# Computed redesign of a minibinder against a Pseudomonas glutathione S-transferase domain

Arginine gave this site its character: several arginines stood around a floor of alanine, leucine, isoleucine and methionine, so a binder had to offer both acid and grease. The target was the glutathione S-transferase N-terminal domain-containing protein from Pseudomonas, and the binder was an 85-residue helical minibinder. Structures and outcomes alike were computed, not measured; a binding effect here means a model's prediction.

Target sequence: MSAPSMTLFHNPASPFVRKVRVLLIETGQQDRVALQSCMPTPVNPDAQVVQGNPVGKIPALRLADGSVLHDSRVILDYFDHQHVGTPLIPRDGSARWRRLTLASMADGIMDAAVLVRYETALPPADNHWDSWLQEQRNKIRRTLAELEQDTIAELASHFDIA

Starting binder sequence: MEDFFNLLALIAQLLMFFGNKSVAEAIFKEFSEEEYDEYEEKLESIFNYFFSALKNGNTEELREAFRMLTKIVDEIEEEEEEEFS

In the starting model, helix 1 of the binder lay over the target's Ala106, Ile109 and Met110. Binder residues Glu30 and Glu34, on helix 2, formed salt bridges with the target's Arg21 and Arg18. Helix 4 ran past the target's Arg137, Arg141, Glu148 and Ile152. Each round below was compared with the best design so far.

1. The first round combined F5Y, on helix 1, with Y36P, in a loop. Phe5 had packed against the target's Ala113 and Arg117, while Tyr36 had no lasting contact with the target. Binding with the two mutations was predicted to improve, and both were carried forward. Tyr5 kept both of its neighbors, and its side chain added a hydrogen bond to the backbone of Ala113; Pro36 still touched nothing. The added polar contact may have helped, but the round did not separate the two mutations.

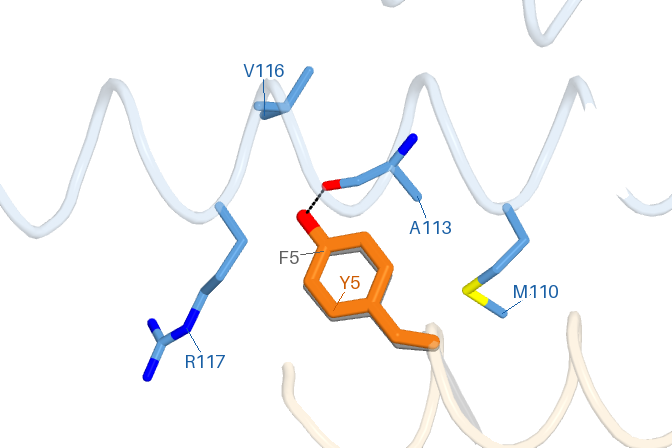
F5Y, with the old side chain in gray, the new one in orange, and the target's Met110, Ala113, Val116 and Arg117 in blue. Each close-up shows one of several predicted models, with close polar atoms joined by dashes; some don't hold up in repeat predictions, and the text doesn't count them.

2. Three mutations came together: F18Y in the loop after helix 1, and F66L and T70I on helix 4. Phe18 had packed on the target's Arg99, Thr151, Glu154 and Leu155, and its backbone had bonded to Arg99. Phe66 had covered Leu144, Leu147 and Glu148, and Thr70 had only grazed Leu144. Against this target the trio was predicted to be favorable, and all three were carried forward. Tyr18 kept the backbone hydrogen bond and settled on Leu155 and Phe159, Leu66 reached Ile152, and Ile70 packed on Leu144 and Ala145. Greater nonpolar contact at position 70 is a plausible contributor, though no single mutation can be credited.

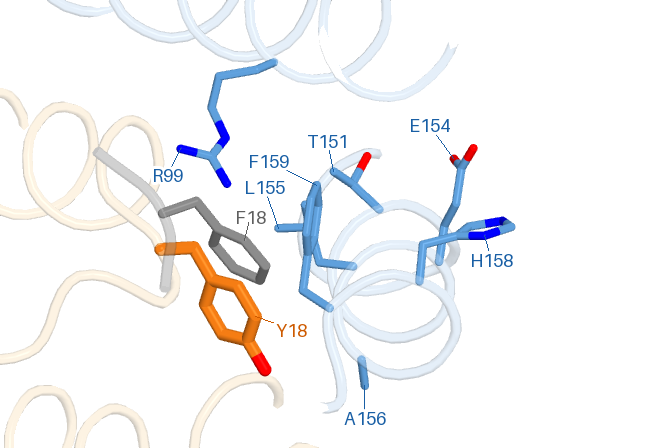
F18Y beside the target's Arg99, Thr151, Glu154, Leu155, Ala156, His158 and Phe159.

3. R67K was tested alone. Arg67, on helix 4, had packed on the target's Glu148 and formed a salt bridge with it. Of the two, the best design so far and the R67K variant, the better predicted binder was the best design so far, so Arg67 stayed. Lys67 still lay against Glu148, but the salt bridge was no longer modelled. Lysine carries the same charge, so the likely loss was in how well that charge was paired.

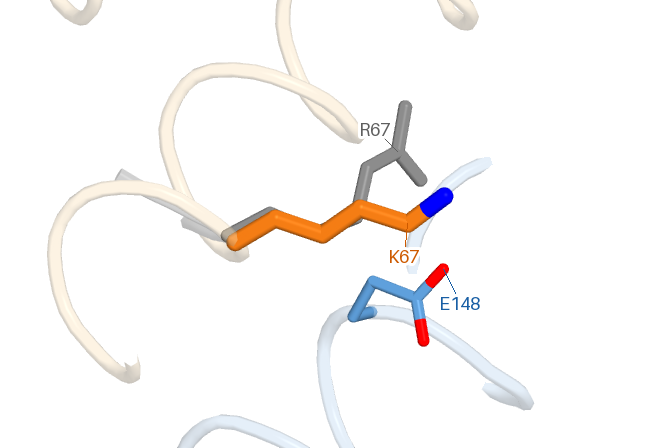
R67K beside the target's Glu148.

4. This round paired Y5F with D74N. Tyr5 had packed on the target's Ala113 and Val116, and Asp74, on helix 4, had formed a salt bridge with Arg141. With the best design so far as the baseline, the pair was predicted to lower affinity for the target, and neither was kept. Phe5 held its old contacts and gained Ile140, whereas Asn74 could offer Arg141 only a hydrogen bond and some packing. Losing a negative charge opposite an arginine probably mattered, though the share owed to Y5F is unknown.

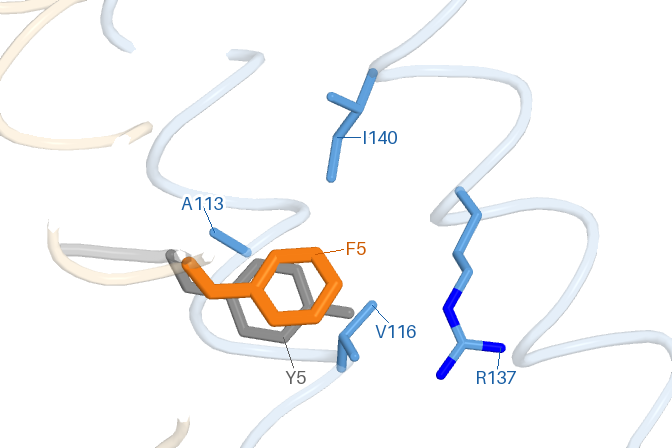
Y5F beside the target's Ala113, Val116, Arg137 and Ile140.

5. L66Y was also tested alone. Leu66 had packed on the target's Leu147, Glu148 and Ile152. Binding with L66Y was predicted to worsen, and leucine was retained. Tyr66 touched Leu144, Leu147 and Glu148 and gained a hydrogen bond to Thr151, but it gave up Ile152. Nearby, Arg63 of the binder lost its hydrogen bond to the backbone of Glu148. The bulkier, more polar side chain probably disturbed a contact surface that leucine had suited.

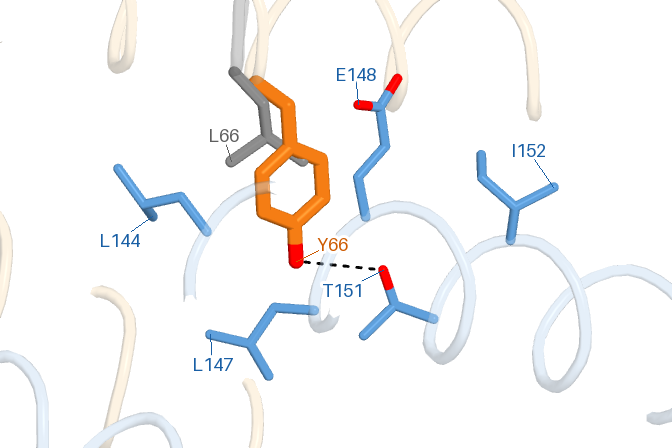
L66Y beside the target's Leu144, Leu147, Glu148, Thr151 and Ile152.

6. S22G was a single mutation near the start of helix 2. Ser22 had made a hydrogen bond to the target's Glu26. Against this target, S22G was predicted to be favorable, and glycine was carried forward. Gly22 scarcely met Glu26, so the gain came despite a lost bond. Elsewhere, Tyr18 of the binder reached Ile161 and Lys21 reached Ala162. Glycine's small size and flexibility may have allowed these shifts, but the contacts do not establish it.

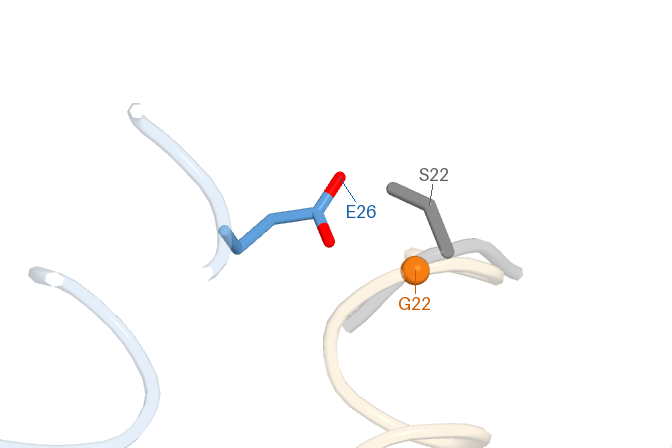
S22G beside the target's Glu26.

7. Y18R, L62M and L69K were introduced together. Tyr18 had packed on the target's Leu155, Ala156, Phe159 and Ile161 while its backbone bonded to Arg99; Leu62 had packed on Ile152, and Leu69 had lightly met Leu144. Of the two, the best design so far and the triple variant, the better predicted binder was the best design so far, by a wide margin, and none of the three was kept. The model did not settle on a trustworthy placement for the variant, so no new contacts can be read. Two positive charges placed near largely nonpolar target residues are a likely cause, but the mutations were not separated.

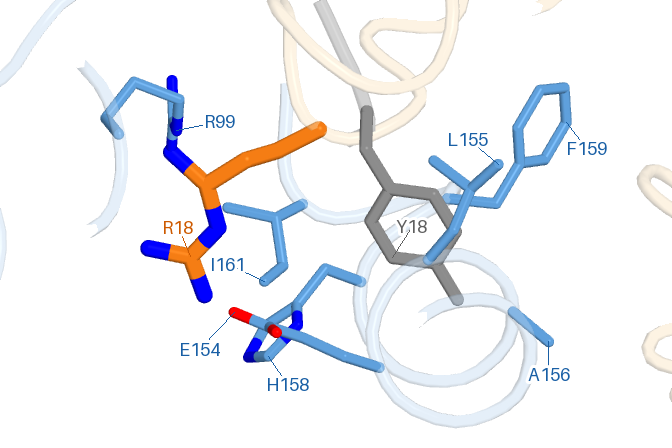
Y18R beside the target's Arg99, Glu154, Leu155, Ala156, His158, Phe159 and Ile161.

8. L62D and V73M both fell on helix 4. Leu62 had packed on the target's Ile152, and Val73 on Arg141. With the best design so far as the baseline, the pair was predicted to lower affinity for the target, and both were dropped. Asp62 made only slight contact with Ile152, while Met73 spread over Arg137, Ile140 and Arg141. The wider reach of methionine did not rescue the pair; a charged aspartate facing isoleucine is the likelier fault, though this remains an inference.

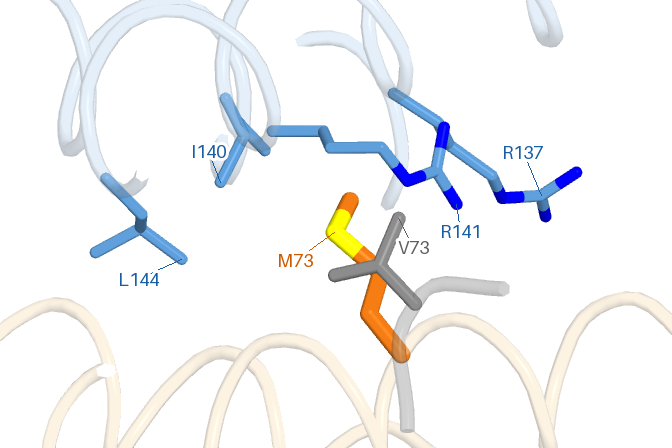
V73M beside the target's Arg137, Ile140, Arg141 and Leu144.

9. L10S, G22N and E80D were combined. Leu10 had packed on the target's Arg18, Gly22 had lain near Glu26, and Glu80 had both packed on Arg137 and formed a salt bridge with it. Binding with the three mutations was predicted to worsen greatly, and none was carried forward. Ser10 made a hydrogen bond to Arg18, Asn22 touched Glu26 no more firmly than glycine had, and Asp80 preserved both contacts with Arg137. Several helix 1 contacts disappeared, including that of Leu8 with Leu144. Loss of nonpolar bulk at position 10 may have contributed, but the contacts do not explain so large a drop.

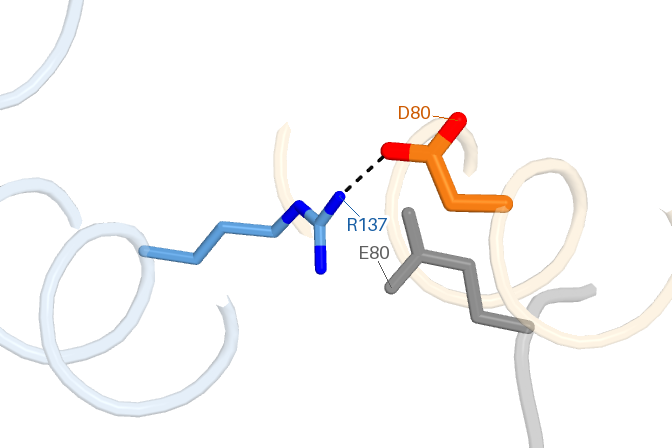
E80D beside the target's Arg137.

10. E80D returned, this time with E30Q. Glu30, on helix 2, had formed salt bridges with the target's Arg18 and Arg21, and Glu80 had its salt bridge and packing with Arg137. Against this target, the pair was predicted to have essentially no effect, and the best design so far was left unchanged. Gln30 kept only a hydrogen bond to Arg18, and Asp80 kept the salt bridge but not the packing. Aspartate has the same charge as glutamate, which may explain its tolerance here; it also makes E80D a less likely cause of the previous round's large loss.

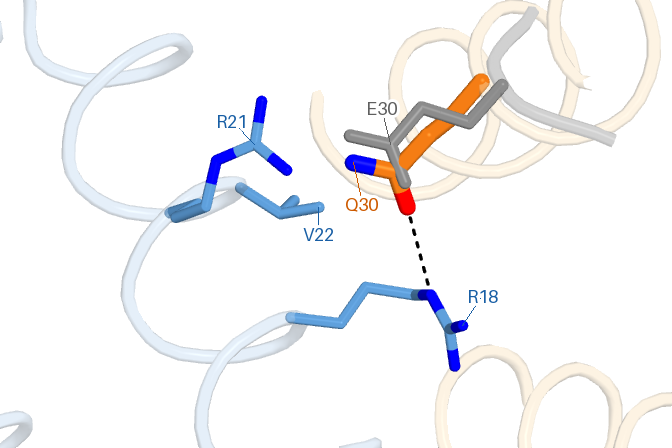
E30Q beside the target's Arg18, Arg21 and Val22.

11. M16I on helix 1 was paired with I70L on helix 4. Met16 had packed on the target's Lys19, Ala103 and Ala106, with a backbone hydrogen bond to Arg99; Ile70 had packed on Leu144 and Ala145. Of the two, the best design so far and the double variant, the better predicted binder was the best design so far, and Met16 and Ile70 remained. Ile16 kept the backbone bond and both alanines but lost Lys19, while Leu70 kept its neighbors and added Arg141. The shorter reach of isoleucine at position 16 may have been the cost, though the two effects were not isolated.

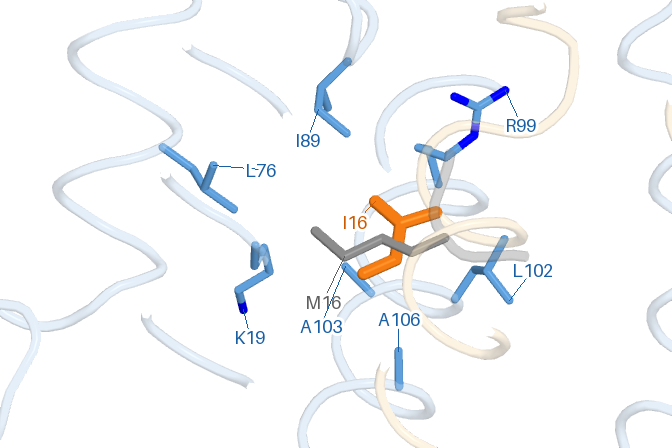
M16I beside the target's Lys19, Leu76, Ile89, Arg99, Leu102, Ala103 and Ala106.

12. E2W and R63N were made together. Glu2, at the start of helix 1, had packed on the target's Arg117 and formed a salt bridge with it. Arg63 had packed on Glu148 and Ile152, formed a salt bridge with Glu148 and bonded to that residue's backbone. With the best design so far as the baseline, the pair was predicted to lower affinity for the target sharply, and neither was kept. Trp2 still packed on Arg117, but Asn63 retained only its packing on Glu148. Both mutations removed a charge that had been paired, a probable reason for the decline, with their shares unresolved.

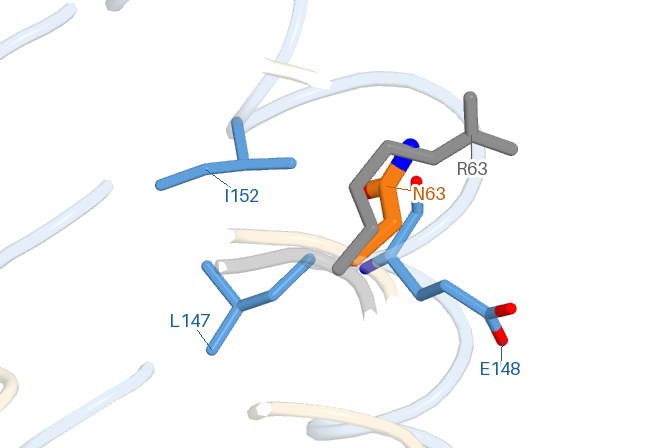
R63N beside the target's Leu147, Glu148 and Ile152.

13. F17L and E80N followed. Phe17, on helix 1, had packed on the target's Leu88, and Glu80 had packed on and paired with Arg137. Binding with both mutations was predicted to worsen greatly, and both were set aside. Leu17 found no lasting contact, and Asn80 hardly met Arg137. The backbone bond from Met16 to Arg99 and the salt bridge from Glu30 to Arg18 also vanished. Lost aromatic bulk and lost negative charge are both plausible causes.

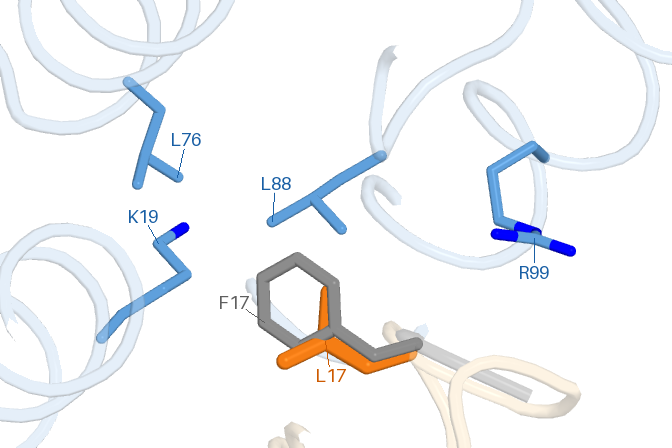
F17L beside the target's Lys19, Leu76, Leu88 and Arg99.

14. L8Q was combined with a second trial of R67K. Leu8, on helix 1, had packed on the target's Ile109, Ile140 and Leu144, and Arg67 had its salt bridge with Glu148. Against this target, the pair was predicted to be strongly unfavorable, and both original residues stayed. The modelled placement was too uncertain for new contacts to be read. R67K alone had brought a smaller predicted loss, so polar glutamine among nonpolar target residues probably added to the harm.

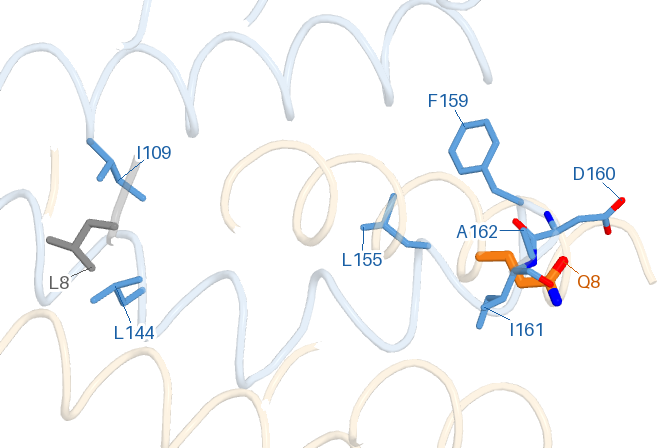
L8Q, with the variant laid onto the earlier design's pose, near the target's Ile109, Leu144, Leu155, Phe159, Asp160, Ile161 and Ala162.

15. V23P, on helix 2, was paired with R67M. Val23 had packed on the target's Val22, Glu26 and Leu88, and Arg67 had packed on and paired with Glu148. Of the two, the best design so far and the double variant, the better predicted binder was, by a wide margin, the best design so far, and neither mutation was kept. Pro23 retained Glu26 and Leu88 but lost Val22; Met67 packed on Glu148 without a salt bridge. Removing the positive charge opposite Glu148 is a likely cause, although V23P was not tested apart from it.

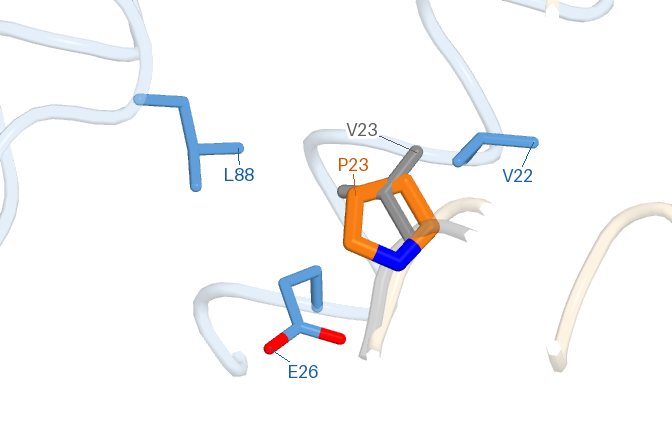
V23P, as tested with R67M, beside the target's Val22, Glu26 and Leu88.

16. V23P was tried again, now with E2K. Glu2 had packed on and formed a salt bridge with the target's Arg117, and Val23 had the same three neighbors as before. With the best design so far as the baseline, the pair was predicted to raise affinity for the target, and both mutations were carried forward. Lys2 made no lasting contact, while Pro23 held Val22, Glu26 and Leu88. The contacts do not explain the gain, since a salt bridge was lost and nothing replaced it; proline's rigidity near the start of a helix may have helped.

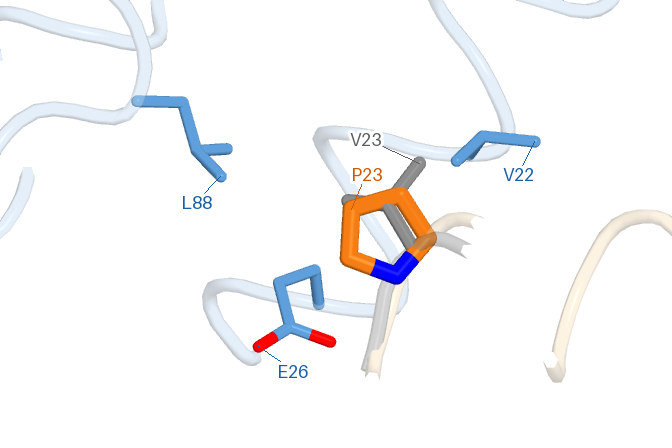
V23P, as tested with E2K, beside the target's Val22, Glu26 and Leu88.

The variant from round 16 was the overall best, and it was predicted to bind far better than the starting design. It carried E2K, F5Y, F18Y, S22G, V23P, Y36P, F66L and T70I.

Final binder sequence: MKDFYNLLALIAQLLMFYGNKGPAEAIFKEFSEEEPDEYEEKLESIFNYFFSALKNGNTEELREALRMLIKIVDEIEEEEEEEFS

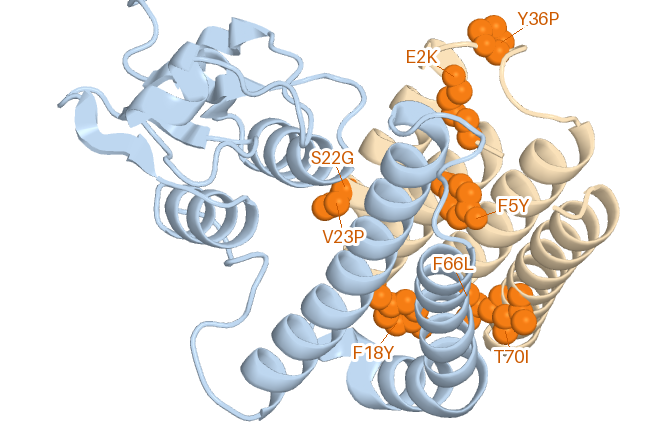
The whole final complex, with the target in pale blue, the binder in pale orange, and the side chains that differ from the start as orange spheres.

**What this target wants from a binder**The predictions favored a nonpolar helix 1 over the target's alanine, isoleucine and methionine floor. Leucine suited position 8, facing Ile109, Ile140 and Leu144, while methionine at 16 and phenylalanine at 17 were each preferred to the smaller or branched residues tried, though always alongside another mutation. Tyrosine was favored at positions 5 and 18, with the same reservation.

On helix 4, the clearest evidence concerned positions 66 and 67, where single mutations were tested. Leucine at 66 was preferred to tyrosine, and arginine at 67, opposite the target's Glu148, was preferred even to lysine. Arg63 appeared to support the same glutamate. Nonpolar residues were favored at 62 and 70, near Ile152 and Leu144.

The target's arginines called for acids: Asp74 toward Arg141, and Glu80 toward Arg137, where aspartate may also serve. Not every salt bridge mattered equally. Glutamine at 30 was tolerated alongside E80D, and the best design gave up the Glu2 pairing with Arg117. Near the start of helix 2, glycine at 22 was favored over serine, while proline at 23 did well in one pairing and badly in another, so its value depended on its partners or remains uncertain.

The predictions advise against placing polar or charged side chains on the nonpolar floor, and against neutralizing the charges that face Glu148, Arg137 and Arg141.